# Designing a minibinder against a Planctomycetota PadR regulator

The target is a PadR family transcriptional regulator from Planctomycetota, possibly a single domain of it.

Target sequence: MYQRGLRDRDACMRNAIVTAKADWIRATLEPVILETIAGGATYGYDIARAIQVASDGRLLAQEGTLYPALHRLEKRGYLRATWKLSPEGRRRKHYALTAAGRRQLETVREEWASFSRAVNQILGTVHVGIVST

Starting binder: DKDYDSNQKAMASFVKSFEKILKEAKKEFDSKEAKKFFKRLDKTIKKAKKLVKENDGLAFFSAILKFFTLVIELIQAERNQ

Predicted structure:
């Protein structure tokens, strides 16, 4: 058993990291949707496909989760939708970011950068041997 | 708390975790520096609770990231003094 002189302080970090994995995956859906729309995806099917491709299949935005998320984002004013005809003549919603959506996405990006830096400093794998020695 | 949908319930679950983590941190750290972090963590929890009521998952994700960033920074500050 190794000495854990800072164990009590590290226990707080372990609880922060171990928060339920399913809850974290669900929490990423709306930010990821906005990122795909910012990247050019405009229709629900294209958004779902872009998420699947970008995540290498690790995130699946199924109809039962994707369309409720799009509705919430629209209701909150982060997206706007217009109806357009597909090449096959069917109505589909075309989504675009609003100004509020773009601002909130930038906030998410900034907080992600801060979070990633904080995590990387603790994990220490990028700082060749300094932490482990 | 009332008739929350499944998305709001998932966000509320995060808030319960935030409250538990802050409670543990207050038991573990008592420095002046730690107390500054506790105020910021409390403020983040209050904002997160409001976002649950509004069903604003996008803003809530930012609150998740902010909360855990503050926890990490608190731990680093106490470790490095």

Nothing here was measured in a lab: both the structures and the effects of the edits are computed predictions.

## Helix 3 and the start of helix 1

The first mutant, binder Glu24→His with Leu65→Arg, is predicted to perform far worse than the starting design. Leu65 lies against target Glu111, Trp112 and Phe115, but arginine keeps only Glu111, and the binder shifts. His24 merely grazes the target. Putting a charge beside two aromatic rings is a plausible cause, though neither edit is tested alone.

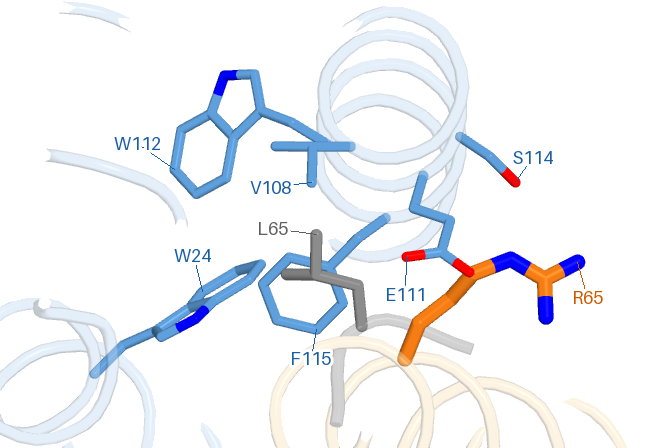
Leu65→Arg near target Glu111, Trp112 and Phe115, with the old side chain gray, the new one orange and target residues blue. The close-ups each come from a single predicted structure, whose polar contacts are dashed; the text follows the consensus of the predictions, so the two can differ.

Predicted binding with Asn7→Gln worsens. The longer amide, in helix 1, still touches target Arg72 and adds hydrogen bonds to it and to Glu30. Meanwhile binder Leu58 and Phe61 lose target Leu73 and Ala27, respectively, so the new bonds may come at the expense of nonpolar packing.

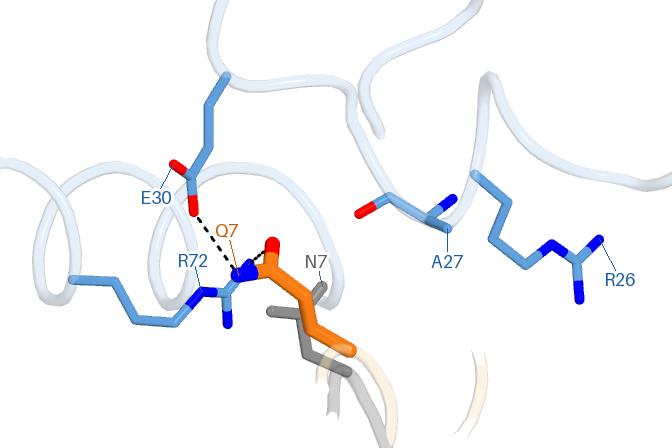
Asn7→Gln near target Glu30 and Arg72.

The Gly57→Tyr mutant's modelled engagement with the target fades. Glycine, at the start of helix 3, only brushes target Glu30. The ring reaches target Arg26 and Ala27, but binder Asn7 loses target Arg72, suggesting that bulk here disturbs its neighbors.

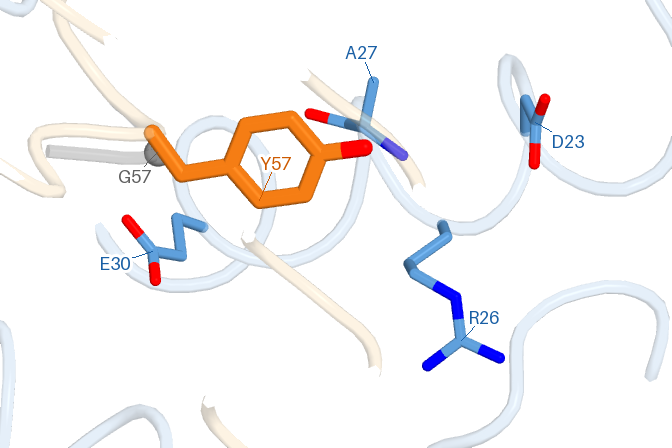
Gly57→Tyr near target Arg26, Ala27 and Glu30.

For Asp56→Glu with Leu58→Asn, predicted affinity is sharply down, and the binder cannot be placed reliably. Asp56, in the loop before helix 3, normally forms a salt bridge with target Arg76 and a hydrogen bond with Tyr78. Leu58 fills a largely nonpolar pocket lined by target Pro31, Leu34, Leu73 and Tyr78. Asparagine should suit that pocket poorly, although the longer acid could also contribute.

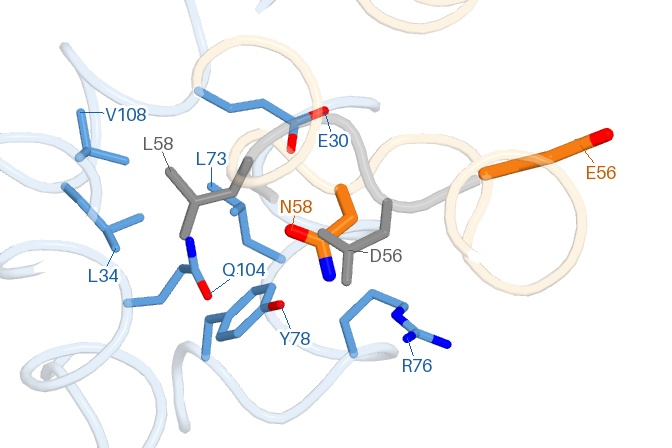
Leu58→Asn and Asp56→Glu, laid onto the earlier design's pose, near target Leu34, Leu73, Arg76 and Tyr78.

## The rim and the middle of the interface

Ser6→Trp with Arg79→Met is computed to be a loss. Where serine has no lasting contact, tryptophan meets target Arg26, Ala27 and Glu30. At the end of helix 3, methionine gives up arginine's salt bridge to target Asp10. The missing charge pair may outweigh the added surface, or the large ring may itself be disruptive.

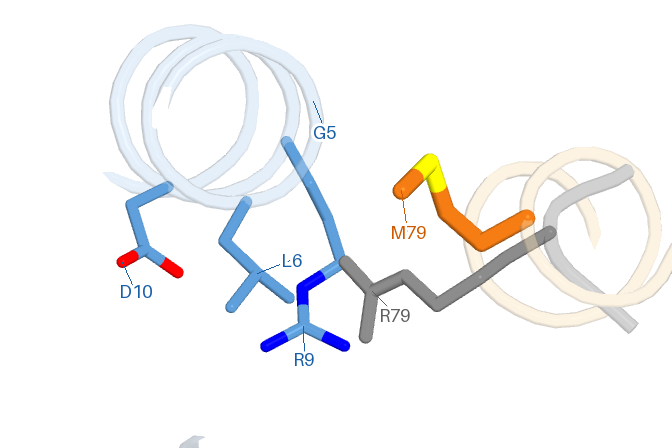
Arg79→Met near target Leu6, Arg9 and Asp10.

Ile75→Asp makes a looser predicted binder than the best design so far, still the starting one. Both side chains touch target Met13, but aspartate brings a negative charge close to target Asp10. Repulsion and a poorer match to methionine probably both count against it.

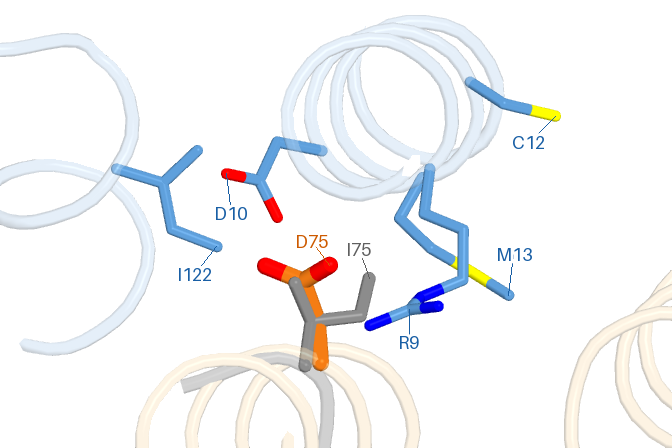
Ile75→Asp near target Asp10 and Met13.

The mutant with Phe29→Tyr and Ser62→Arg is predicted to perform on par with the best design so far and is not kept. Tyr29, in the loop after helix 1, rests on target Arg9 as phenylalanine does. Arg62 retains serine's hydrogen bond to target Gln104 and adds a salt bridge to Glu111. However, binder Glu54 loses its salt bridge to target Arg76, so the changes may cancel.

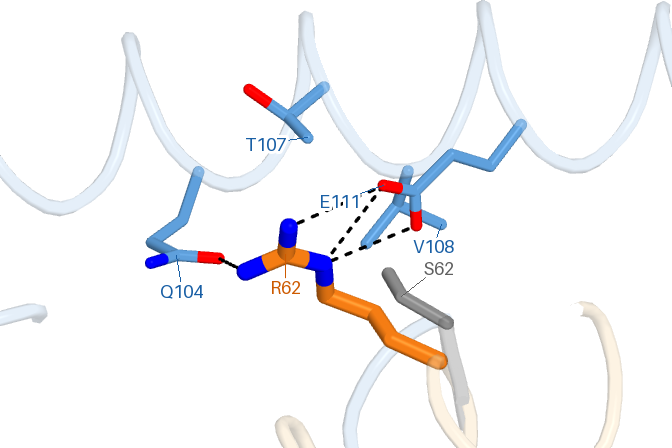
Ser62→Arg near target Gln104, Val108 and Glu111.

Predicted binding with Phe14→Tyr and Phe61→Glu worsens greatly, leaving no trustworthy model of the complex. Phe14, in helix 1, covers target Thr19, Asp23, Trp24 and Ala27. Phe61, in helix 3, sits among target Ala27, Thr28, Pro31, Val108 and Trp112. Burying an acid there looks costlier than adding a hydroxyl to Phe14, though the pair cannot be separated.

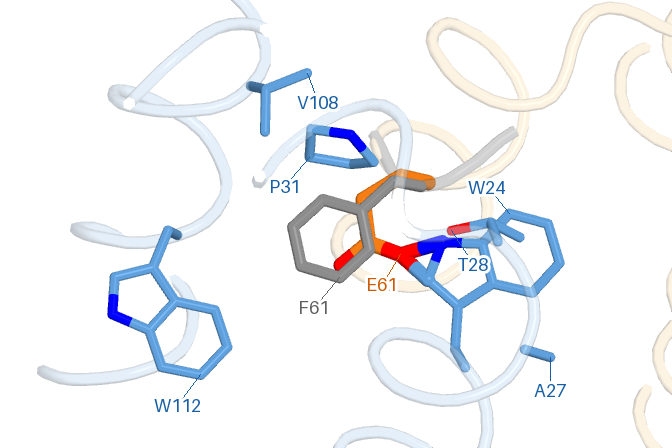
Phe61→Glu near target Pro31, Val108 and Trp112.

The Phe14→Lys mutant's modelled engagement remains steady, and the edit is not carried forward. Of the ring's partners, lysine keeps only target Asp23, whose opposite charge may compensate. Position 14 thus seems tolerant, which adds to the suspicion that Glu61 caused the previous result.

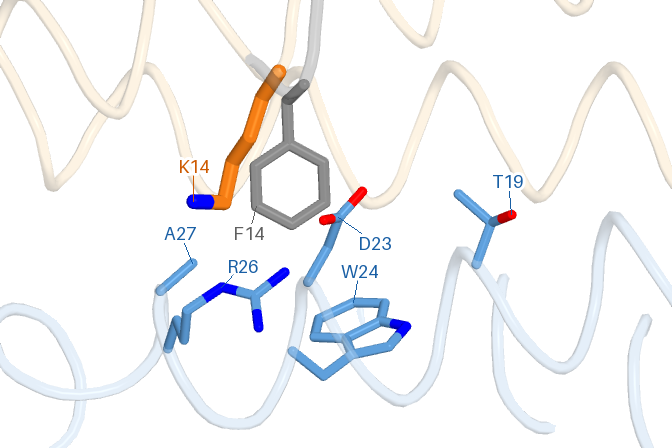
Phe14→Lys near target Asp23, Trp24 and Ala27.

With Asn7→Tyr and Leu58→Asn, predicted affinity falls steeply, and no dependable binding position emerges. The edits replace the amide beside target Arg72 and the leucine in the target's Leu34 pocket. Both mutants containing Asn58 behave this way, pointing to a need for a hydrophobic residue there, although each carries a second edit.

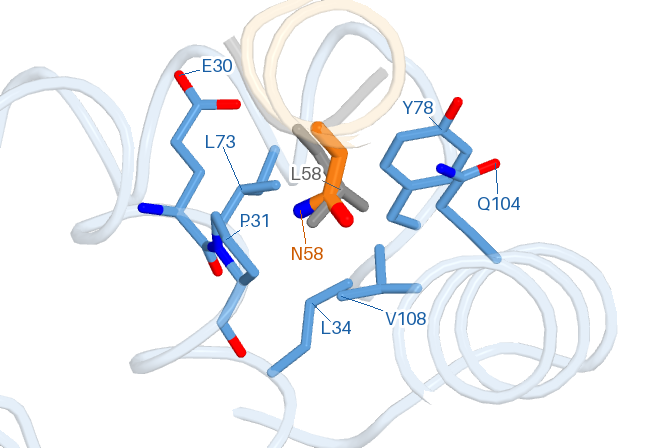
Leu58→Asn near target Pro31, Leu34, Leu73 and Tyr78.

## Around the target's Trp24 and Phe115

The computed verdict on Ile64→Trp is a loss. Isoleucine touches target Trp24, and the larger ring adds Ala20 and Phe115. Yet binder Phe14 and Phe61 both lose target Ala27, and binder Phe68 loses target Trp24. Tryptophan appears to crowd an already well-filled surface.

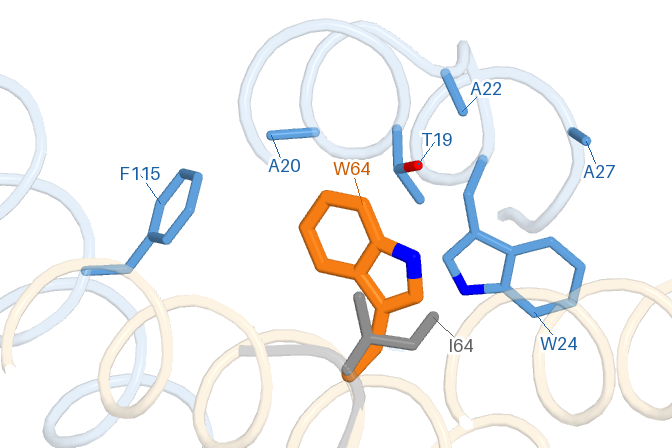
Ile64→Trp near target Ala20, Trp24 and Phe115.

Ala10→Asn with Ile72→Thr is expected to make a looser binder. Asn10 trades alanine's contact with target Arg26 for glancing ones. Ile72, late in helix 3, spans target Met13, Phe115, Ala118, Val119 and Ile122, while the smaller, more polar threonine keeps only Ala118 and Ile122. That thinner hydrophobic packing is a reasonable, unconfirmed explanation.

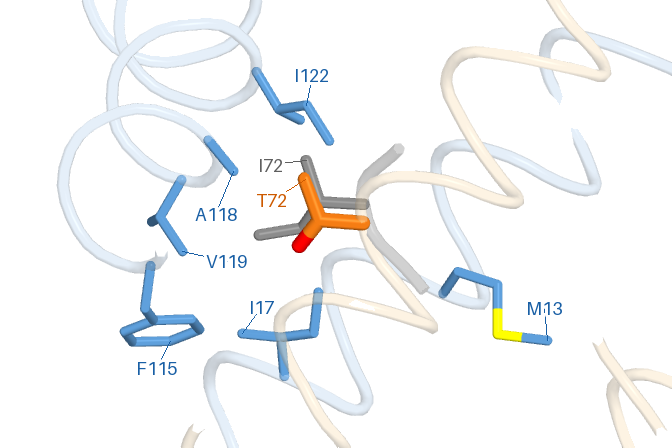
Ile72→Thr near target Phe115, Ala118, Val119 and Ile122.

The mutant with Glu28→Pro and Lys66→Glu is predicted to perform far worse than the best design so far. Proline removes an acid near target Asp8 and touches Arg9, but could distort the end of helix 1. Glu66 largely leaves target Glu111, against which lysine rests, perhaps through repulsion. The binder's salt bridge from Glu54 to target Arg76 also disappears. Either edit could be responsible.

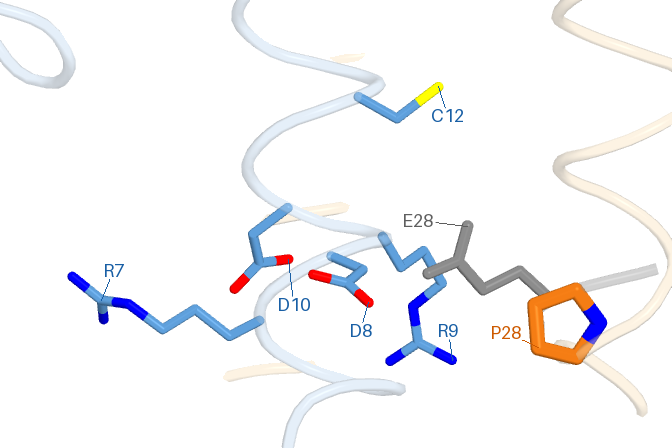
Glu28→Pro near target Asp8, Arg9 and Asp10.

Predicted binding with Phe68→Tyr improves. The ring, midway along helix 3, keeps its contacts with target Ala16, Trp24 and Phe115, while the new hydroxyl hydrogen-bonds to the backbone of Ala16. Adding a polar bond while preserving the ring's fit probably explains the gain. This mutant becomes the best design so far.

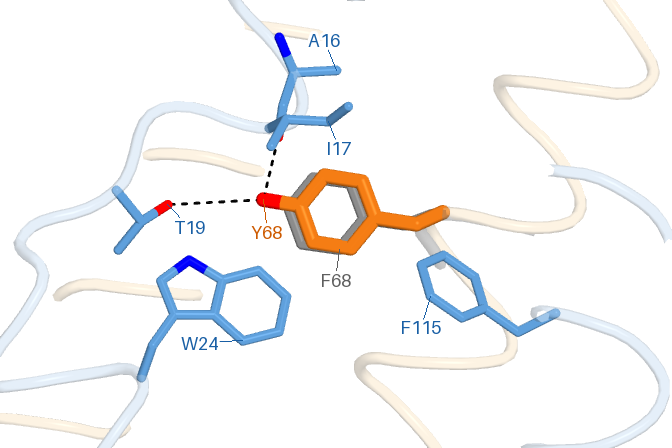
Phe68→Tyr near target Ala16, Trp24 and Phe115.

## Along helix 3 and its flanks

With Phe29→Tyr and Gln76→Ile added, modelled engagement intensifies. Phe29 only skims target Arg9 in the Tyr68 design, whereas tyrosine hydrogen-bonds to target Asp10 and touches Met13. Near the end of helix 3, Ile76 leans on target Gln121 where glutamine meets Ile122. Tyr29 also appeared in an earlier neutral pair, so its share of the credit is uncertain. Both edits are carried forward.

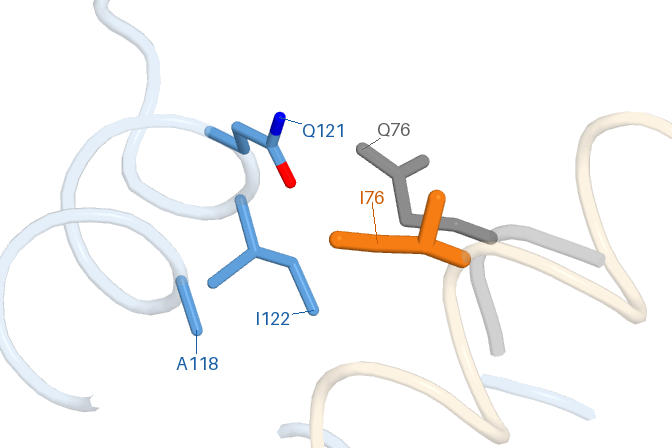
Gln76→Ile near target Ala118, Gln121 and Ile122.

For Glu54→Ile with Leu58→Ile, predicted affinity is flat, and neither edit is kept. Ile54, in helix 2, replaces the salt bridge to target Arg76 with a backbone hydrogen bond. Ile58 stays against target Pro31, Leu34 and Tyr78, losing Leu73 but reaching Val108. The pocket seems to accept another branched hydrophobic residue, and the Glu54 charge appears dispensable.

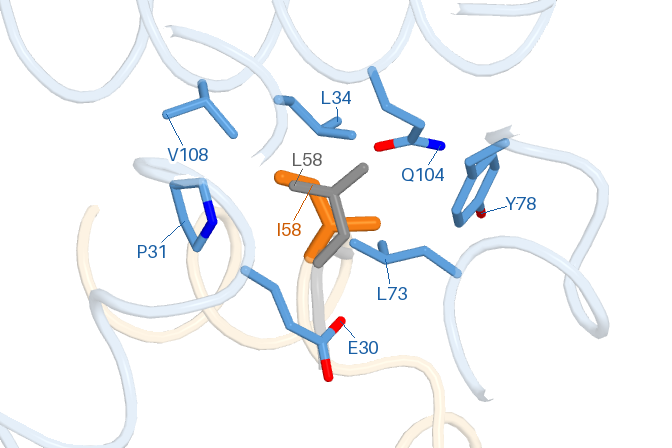
Leu58→Ile near target Pro31, Leu34, Tyr78 and Val108.

Ala10→Met with Ser62→Ala is computed to be a gain. Ala10 scarcely reaches target Arg26, while methionine stretches across Asp23, Arg26 and Ala27. Ala62 gives up the hydrogen bond to target Gln104 and settles against Val108, which binder Leu58 now also touches. Better nonpolar packing may explain the result, even as binder Tyr29 loses its bond to target Asp10. The pair joins the best design so far, with neither edit isolated.

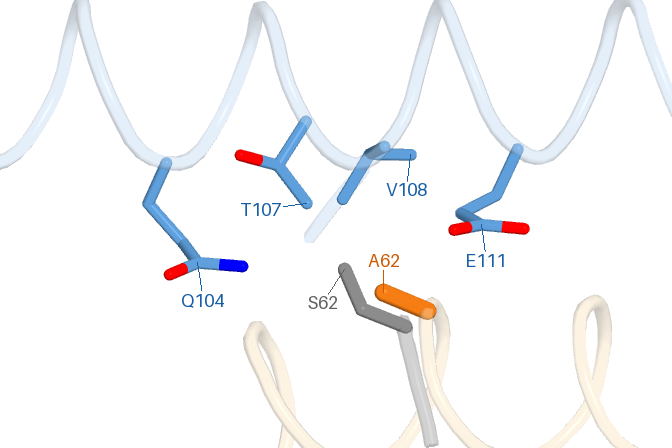
Ser62→Ala near target Gln104 and Val108.

Gly57→Lys with Thr69→Tyr is predicted to make a much looser binder, and both edits are dropped. Lys57 loses glycine's backbone hydrogen bond to target Glu30 and brings a positive charge near Arg72. Tyr69 touches target Ser114 and Phe115 but lacks threonine's bond to the Phe115 backbone. As with Tyr57, binder Asn7 parts from target Arg72, again suggesting that position 57 has little room, though Tyr69 may share the cost.

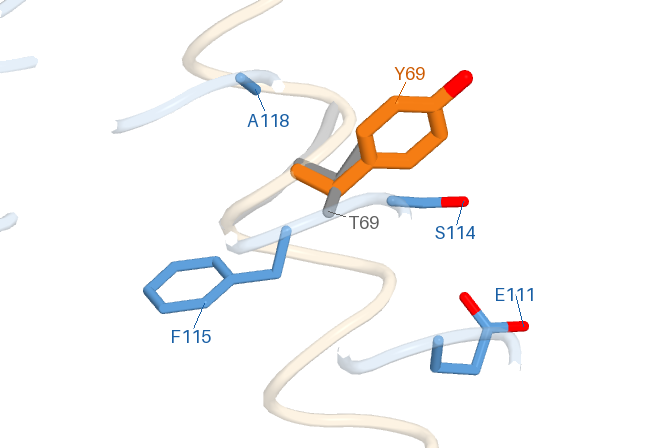
Thr69→Tyr near target Ser114 and Phe115.

## The resulting interface

The best design overall carries Ala10→Met, Phe29→Tyr, Ser62→Ala, Phe68→Tyr and Gln76→Ile. It is predicted to bind far better than the start, with a confidently modelled interface.

Final binder: DKDYDSNQKMMASFVKSFEKILKEAKKEYDSKEAKKFFKRLDKTIKKAKKLVKENDGLAFFAAILKFYTLVIELIIAERNQ

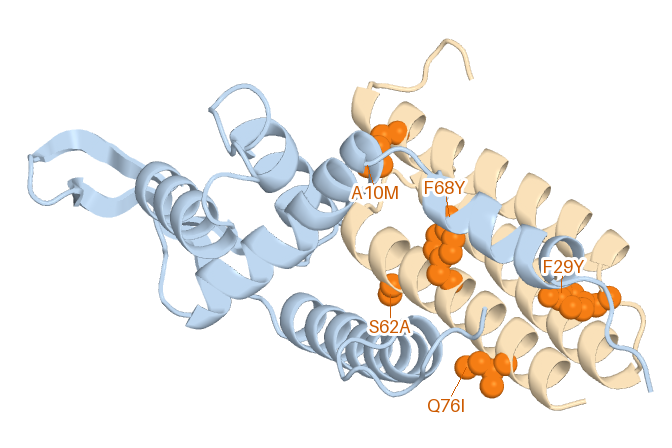
The final complex, with the target pale blue, the binder pale orange and side chains that differ from the start as orange spheres.

The predictions favor a hydrophobic stripe along binder helix 3: leucine or isoleucine at 58 in the target's Leu34 pocket, phenylalanine at 61 by target Pro31 and Val108, and aliphatic residues at 65 and 72 by target Phe115. Tyrosine at 68 is the only gain traced to a single edit, though its hydrogen bond does not persist in the final model.

Around that stripe, they favor methionine at 10, alanine at 62, tyrosine at 29 and isoleucine at 76, all supported only in pairs. Binder Asn7, Asp56 and Thr69 supply polar bonds worth preserving, while positions 14 and 54 appear more forgiving.

They disfavor polar or charged replacements in the stripe, an acid at 75 near target Asp10, and added bulk at 57 or 64. New contacts seem to help this interface most when the existing packing stays in place.